Side-chain substitutions in a minibinder against a DUF3024 protein

The target is a bacterial DUF3024 domain-containing protein, and the sequence used here may represent just one domain of it.

Target sequence: MALSEFEIKRIEKAGTVFLSEHRPPPEIRSKLDIGWRLENQSVYIFETRPIWNEPSQYHDLDIAKATFVLKHGVWKIYWMKRDLKWHSYEPKSQVKTIEQVFKVVTEDQYGCFFG

The binder is a helical miniprotein of 94 residues.

Starting binder sequence: DLLELMQFFFANGGAKIGFDEFIRRVREAFKNESLRFQLHIARVIFEDVAQSLIRALEAGEISSEEFERKLGNATKQFEKVKKYWEEEIRKENQ

Structure prediction before any mutation:
Amino acid sequence: MALSEFEIKRIEKAGTVFLSEHRPPPEIRSKLDIGWRLENQSVYIFETRPIWNEPSQYHDLDIAKATFVLKHGVWKIYWMKRDLKWHSYEPKSQVKTIEQVFKVVTEDQYGCFFG
Amino acid sequence: DLLELMQFFFANGGAKIGFDEFIRRVREAFKNESLRFQLHIARVIFEDVAQSLIRALEAGEISSEEFERKLGNATKQFEKVKKYWEEEIRKENQ
């Protein structure tokens, strides 16, 4: 089943808390910022950094993805490796709640997301 | 401000802002962030300084000798920073 309006609001609340707690201070944001977005059944967490050789332009670099799996009611967590492909996050490949997704990514126990 | 302090630390090879002061200021500013995120921010700022040195060389503002020296000094400071945070992370995971 698709994400309900309740689940979408829960995701938006969790994302707002994530930004309020983990966004770099304003003076750092010209060099590094963080964000999230929901696309279909996947939440993406990304960095925003300046583009090399193009001053005043920024790009978003997706560093984590969590996909809600309807059949099992869980979020599967993926990270972006240097091959630019999504790989399962083996240390904790699934969690039950969106809040746990943000917690796993911000803790970054093994340096996979912000590493 | 914090960004300028971090840039100065790497750009001057630790000469004006000492290693201990750098660590103290970064740890305090990001005390609510994971140690890995703190190291990540330090790496991003070091890379920003390295890119600025490349631009200065390309613009003829510094010689190739000055470039190598300044980049080498900045890199040495970042290696110390990296070792510090990696050790703190290891202690935390005990």

The site on the target includes a stretch of helix and loop from E21 to L32, the strand residues E47 and R49, a loop carrying W52 and P55, and the C-terminal loop from D108 to G115. The binder faces it with its N-terminus, the end of helix 2, the following loop and the long helix 3. All structures and effects described here come from computational prediction, and none has been confirmed by experiment. Each step makes one or two substitutions in the baseline, meaning the best design up to that point, and is judged against it.

Step 1 is V44->D in binder helix 3, where the valine rests against target K31 and L32. The variant ranks far lower, and the baseline stays. No reliable bound arrangement is predicted, so there are no new contacts to examine. A likely reason is the cost of pulling a charged carboxylate out of water and placing it against a leucine.

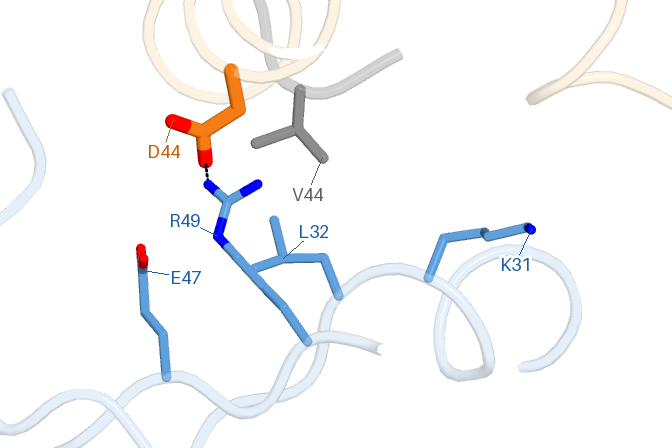
V44->D near target K31, L32, E47 and R49, with the old side chain in gray, the new one in orange and target residues in blue. These views use one predicted model apiece and draw its polar contacts as dashes; the text goes by what most predictions agree on, which may be fewer bonds.

Step 2 combines N32->S and F37->T. The binder's loop residue N32 only grazes target H22, while F37 in helix 3 lies against target F114. The ranking is essentially unchanged, and neither substitution is kept. Neither new side chain holds a steady contact, and binder E33 lets go of target H22, although binder F30 gains target I28. The contacts do not readily explain why these losses cost so little.

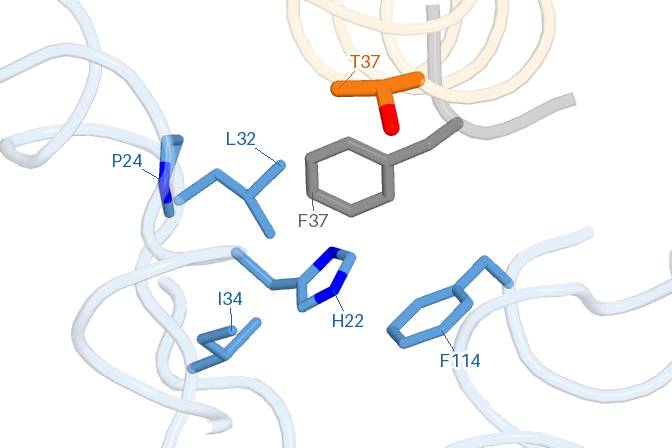
F37->T with target H22, P24, L32, I34 and F114.

Step 3 makes E33->Y in the binder loop before helix 3. The glutamate touches target H22 and forms a hydrogen bond with it. The predicted effect is strongly positive, and this variant becomes the baseline. The tyrosine lies against target H22 and R23 and hydrogen bonds to the R23 backbone, while binder F30 and F37 pick up target I28 and I34, respectively. Tyrosine probably suits this spot because it offers a broad ring for packing together with a polar tip that can reach the main chain.

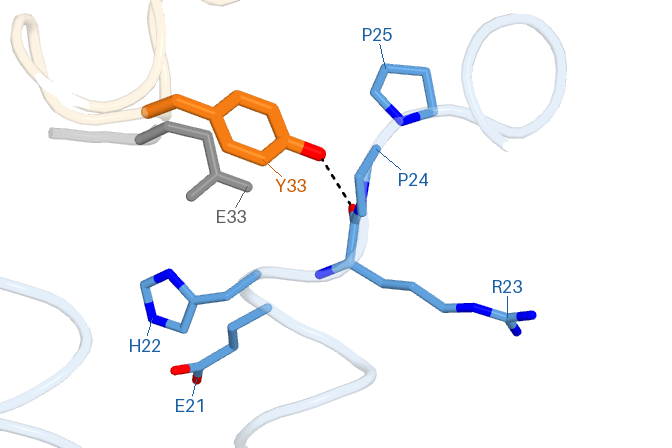
E33->Y beside target E21, H22, R23, P24 and P25.

Step 4 pairs M6->W in helix 1 with I41->P in helix 3. Both original residues brush target I28, and I41 also brushes target L32. The pair is expected to hurt badly and is dropped. The tryptophan now meets target I28 and the proline target L32, while binder F30 loses I28. Proline lacks the amide hydrogen that a helix needs, so distortion of helix 3 is a plausible cause, though crowding by the tryptophan cannot be excluded.

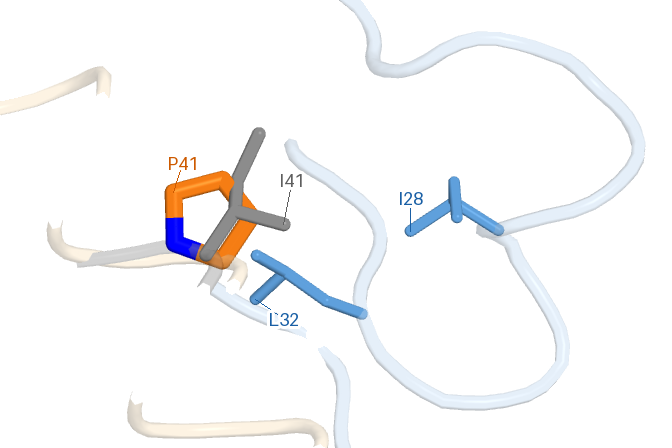
I41->P next to target I28 and L32.

Step 5 introduces F37->V and I54->P, both in helix 3. In this baseline F37 contacts target P24, I34 and F114, whereas I54 has no lasting partner. The design falls far down the ranking and is set aside. The valine retains only target F114, and the proline makes no steady contact. Since a small threonine at position 37 is tolerated in step 2, suspicion falls on the proline within the helix, although neither change is tested alone.

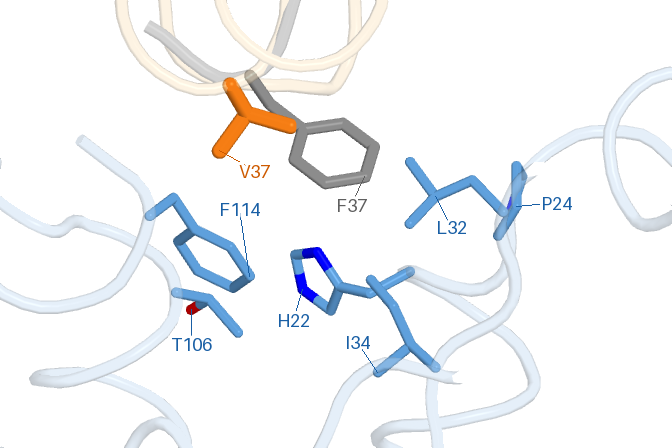
F37->V among target H22, P24, L32, I34, T106 and F114.

Step 6 tests L3->E with R55->F. Binder L3, in helix 1, sits against target E27, I28 and K31. Binder R55, in helix 3, hydrogen bonds to the backbone of target W52 and touches target P55. The predicted effect is strongly negative, so the baseline holds. Neither replacement keeps a steady contact. The binder seems to lose its grip in two places at once: glutamate is a poor match for the acidic E27 and nonpolar I28 of the target, and a phenylalanine side chain cannot donate the arginine's hydrogen bond.

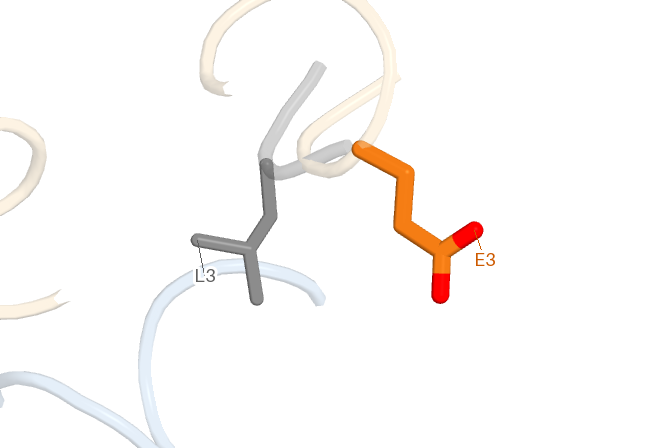
L3->E, with the old binder laid onto the new pose and no target residue close enough to draw.

Step 7 places H40->W and D48->W in helix 3. The histidine hydrogen bonds to target E47 and contacts target F114, and the aspartate forms a salt bridge with target K31. This variant ranks much lower and is not carried forward. Binder W40 keeps the hydrogen bond and spreads onto target P24, L32 and I34, but W48 hardly reaches K31, and binder L2 and L3 both lose target E27. The missing salt bridge, or displacement by two bulky rings, may outweigh the added packing.

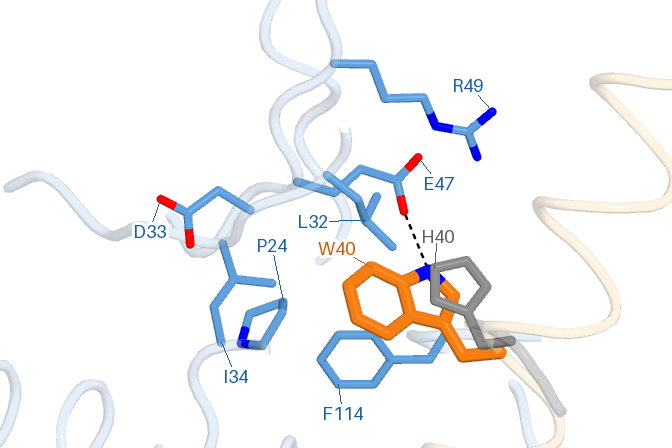
H40->W surrounded by target P24, L32, I34, E47, R49 and F114.

Step 8 makes H40->F alone, again replacing the histidine that touches target E47 and F114. The design ranks lower, and histidine stays. Phenylalanine contacts target L32 and F114 but has no polar group for E47, which suggests that the hydrogen bond is useful. Tryptophan keeps that bond in step 7, so the larger drop there presumably has another source.

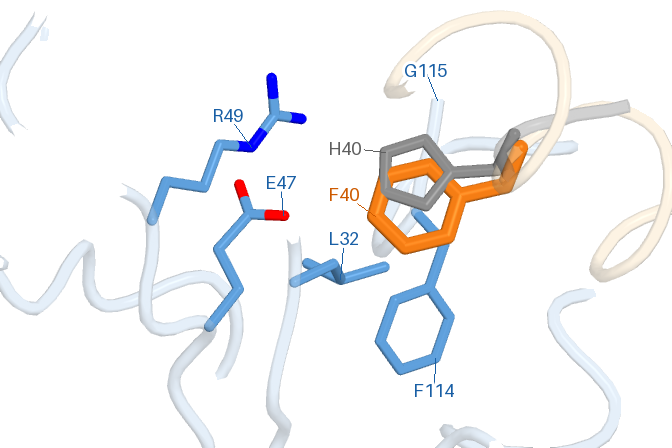
H40->F with target L32, E47, R49, F114 and G115.

Step 9 joins L3->V to Y33->W. The leucine contacts target E27, I28 and K31, and the tyrosine engages target H22 and R23. The predicted effect is neutral, leaving the baseline in place. Valine holds E27 and I28 but gives up K31. Tryptophan reaches target F18, H22, I34, T106 and F114 and bonds to the H22 backbone, while binder R55 loses its bond to target W52. Gains and losses may cancel, or both positions may simply accept a chemically similar residue.

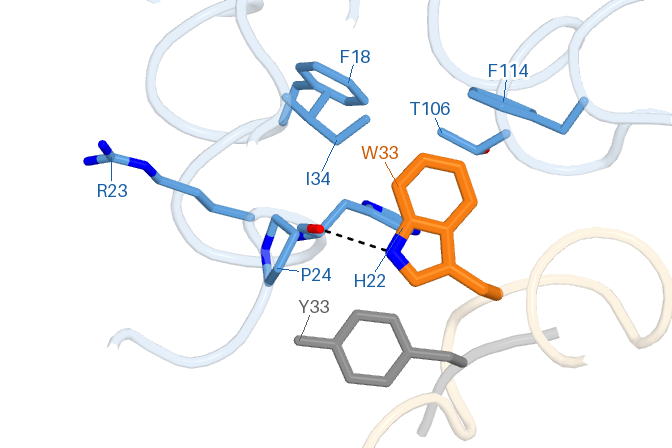
Y33->W near target F18, H22, R23, I34, T106 and F114.

Step 10 is S64->K in helix 4, where the serine has no regular contact with the target. The ranking hardly moves, and the variant is not adopted. Lysine finds no partner either, as is reasonable for a position away from the interface.

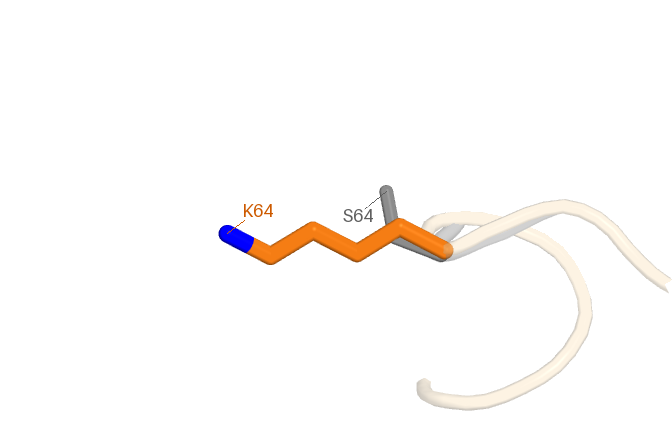
S64->K, with no target residue near enough to show.

Step 11 tries I54->L at a helix 3 position that does not consistently touch the target in this baseline. It is expected neither to help nor to hurt, so isoleucine remains. Leucine does reach target W52, but this added contact apparently contributes little.

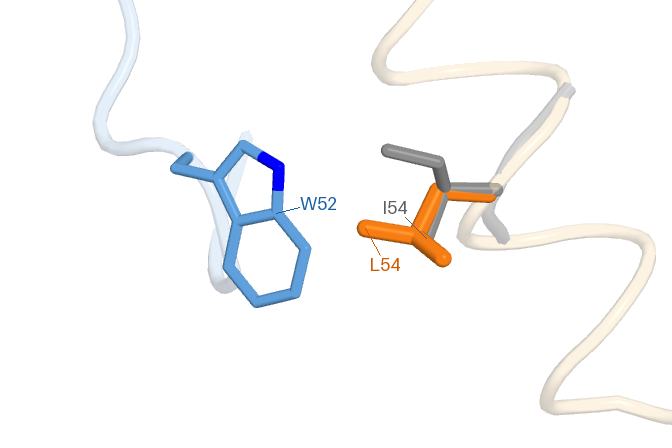
I54->L beside target W52.

Step 12 combines Q51->N and E58->L in helix 3. The glutamine lies against target W52, and the glutamate has no steady contact. The pair ranks higher, and both substitutions enter the baseline. Binder L58 now rests on target W52 while N51 only skims it, and packing is lost between binder L2 and target E27 and between binder H40 and target E47. A leucine against the indole ring is a plausible benefit, but the credit cannot be divided between the two changes.

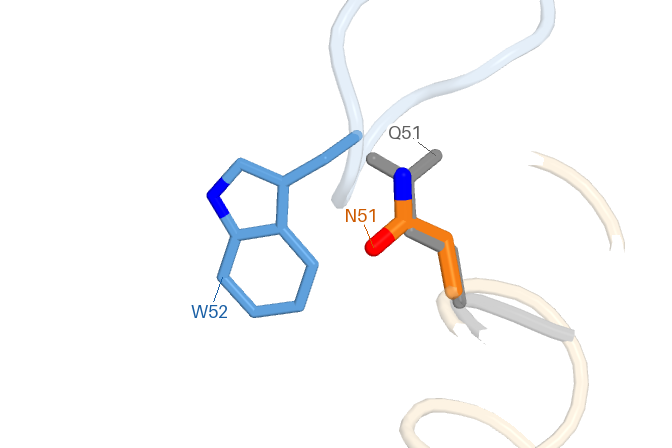
Q51->N beside target W52.

Step 13 makes F30->L together with S64->K. Binder F30, in helix 2, touches target P25 and I28, and S64 remains out of contact. The predicted effect is positive, and both are carried forward. Leucine keeps only target P25, but binder L2 now contacts target E27 and I28, and binder I41 settles against I28. Because S64->K alone is neutral in step 10, F30->L is the likelier contributor. The smaller side chain may let its neighbors sit closer to the target.

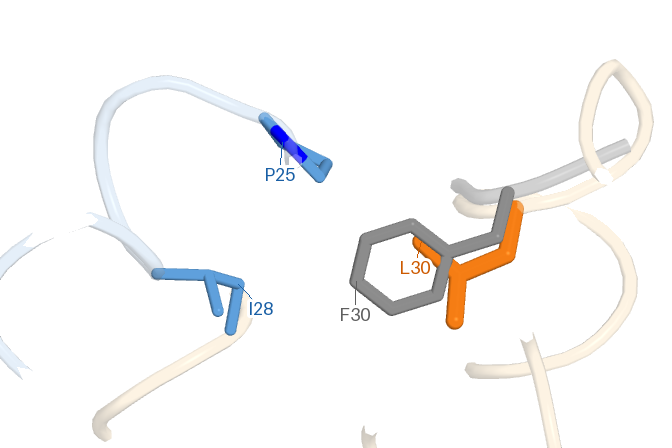
F30->L with target P25 and I28.

Step 14 is R36->S in helix 3. The arginine hydrogen bonds to the backbone of target D108 and Q109 and lies along Q109, Y110 and G111. The variant ranks about level with the baseline, which keeps its arginine. Serine makes its own hydrogen bond to target D108, binder F37 and H40 gain target L32, and binder V44 gains target K31. These adjustments may compensate for the shorter reach.

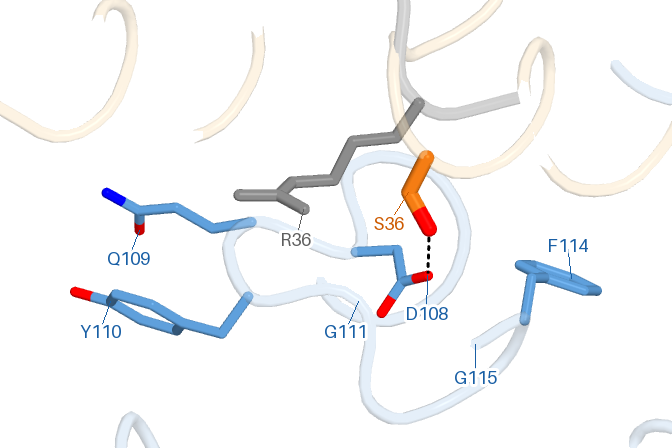
R36->S facing target D108, Q109, Y110, G111, F114 and G115.

Step 15 pairs Y33->Q with I45->E. In this baseline the tyrosine covers target R23, P24 and P25 and bonds to the R23 backbone, while the isoleucine in helix 3 leans on target K31. Together the substitutions are expected to hurt greatly, and both are discarded. Glutamine preserves the hydrogen bond but none of the ring's packing, and glutamate still touches K31. Lost aromatic packing would fit the results for glutamate, tyrosine and tryptophan at position 33, though a new charge at position 45 may also be costly.

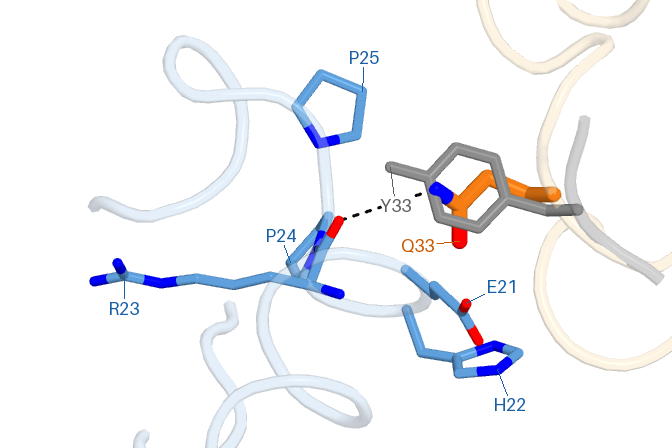
Y33->Q beside target E21, H22, R23, P24 and P25.

Step 16 changes the binder's N-terminal region with D1->N and M6->I. The aspartate touches target E27, and the methionine makes glancing contact with target I28. No appreciable effect is predicted, and the baseline stands. Asparagine still touches E27, while isoleucine has no steady partner. Removing a negative charge beside a glutamate might seem useful, but at an exposed chain end water probably screens the repulsion already.

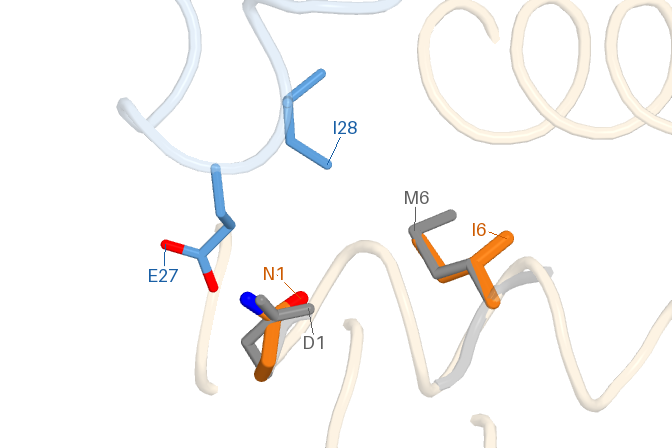
D1->N and M6->I near target E27 and I28.

Step 17 introduces I45->W and R55->L. The isoleucine contacts target K31, and the arginine bonds to the backbone of target W52 and touches P55. The result ranks far below the baseline and is not kept. Tryptophan contacts target I28 and K31, while binder L3 loses K31. Leucine touches target N53 and P55 but lacks the hydrogen bond. Either that missing bond or crowding near binder L3 could account for the drop.

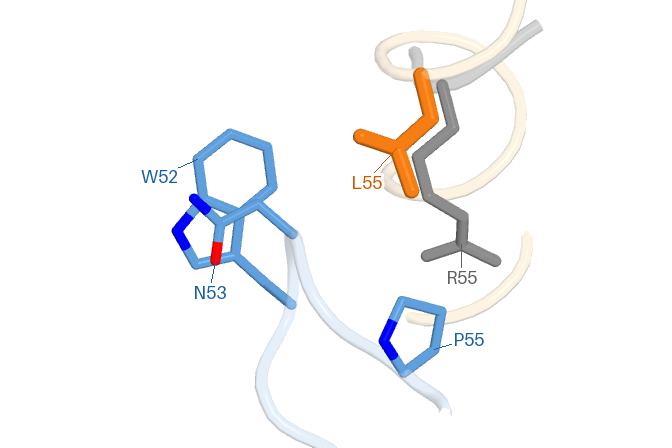
R55->L with target W52, N53 and P55.

Step 18 makes I54->V, shortening a side chain that in the current baseline lies against target W52. The ranking is much the same, and isoleucine is retained. Valine scarcely reaches W52, which agrees with step 11 in suggesting that this contact matters little.

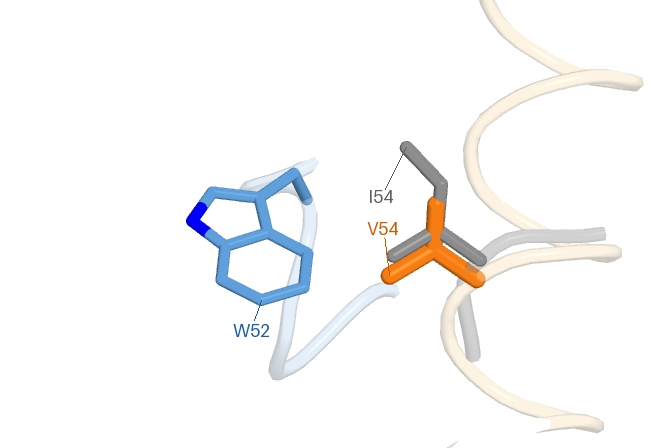
I54->V beside target W52.

The best design overall is the baseline set in step 13, carrying F30->L, E33->Y, Q51->N, E58->L and S64->K. It ranks far higher than the start, and its interface is predicted with confidence.

Final binder sequence: DLLELMQFFFANGGAKIGFDEFIRRVREALKNYSLRFQLHIARVIFEDVANSLIRALLAGEISKEEFERKLGNATKQFEKVKKYWEEEIRKENQ

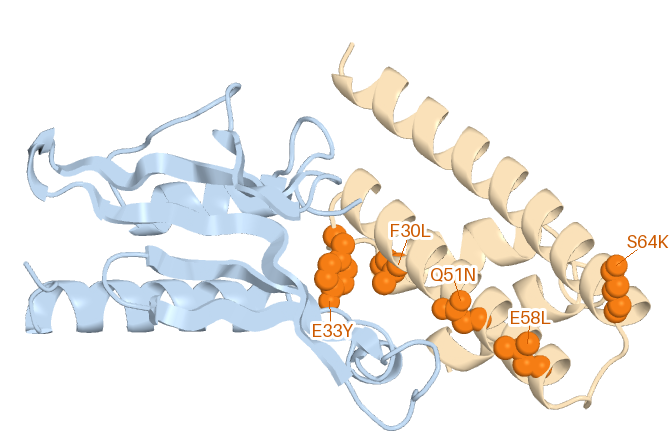
The whole final complex, with the target in pale blue, the binder in pale orange and the side chains that differ from the start as orange spheres.

For this target, the predictions most clearly favor an aromatic residue at binder position 33, where tyrosine covers target R23 to P25 and bonds to the backbone. In helix 3 they prefer valine to aspartate at position 44, against target L32, and histidine to phenylalanine at position 40, where it bonds to target E47. They also favor leucine at position 30, beside target P25, and the combination of N51 and L58 near target W52, although the L58 contact does not persist in the final model.

Paired substitutions give less certain support for keeping aliphatic residues at binder positions 3 and 45, aspartate at 48 for the salt bridge with target K31, and arginine at 55 for the backbone of target W52. Binder positions 1, 32, 36 and 64 appear more forgiving, and position 54 accepts isoleucine, leucine or valine. The predictions disfavor designs with proline in helix 3, acidic residues at the nonpolar contacts, or tryptophans crowded around target I28 and K31, even where the larger side chain touches more of the target.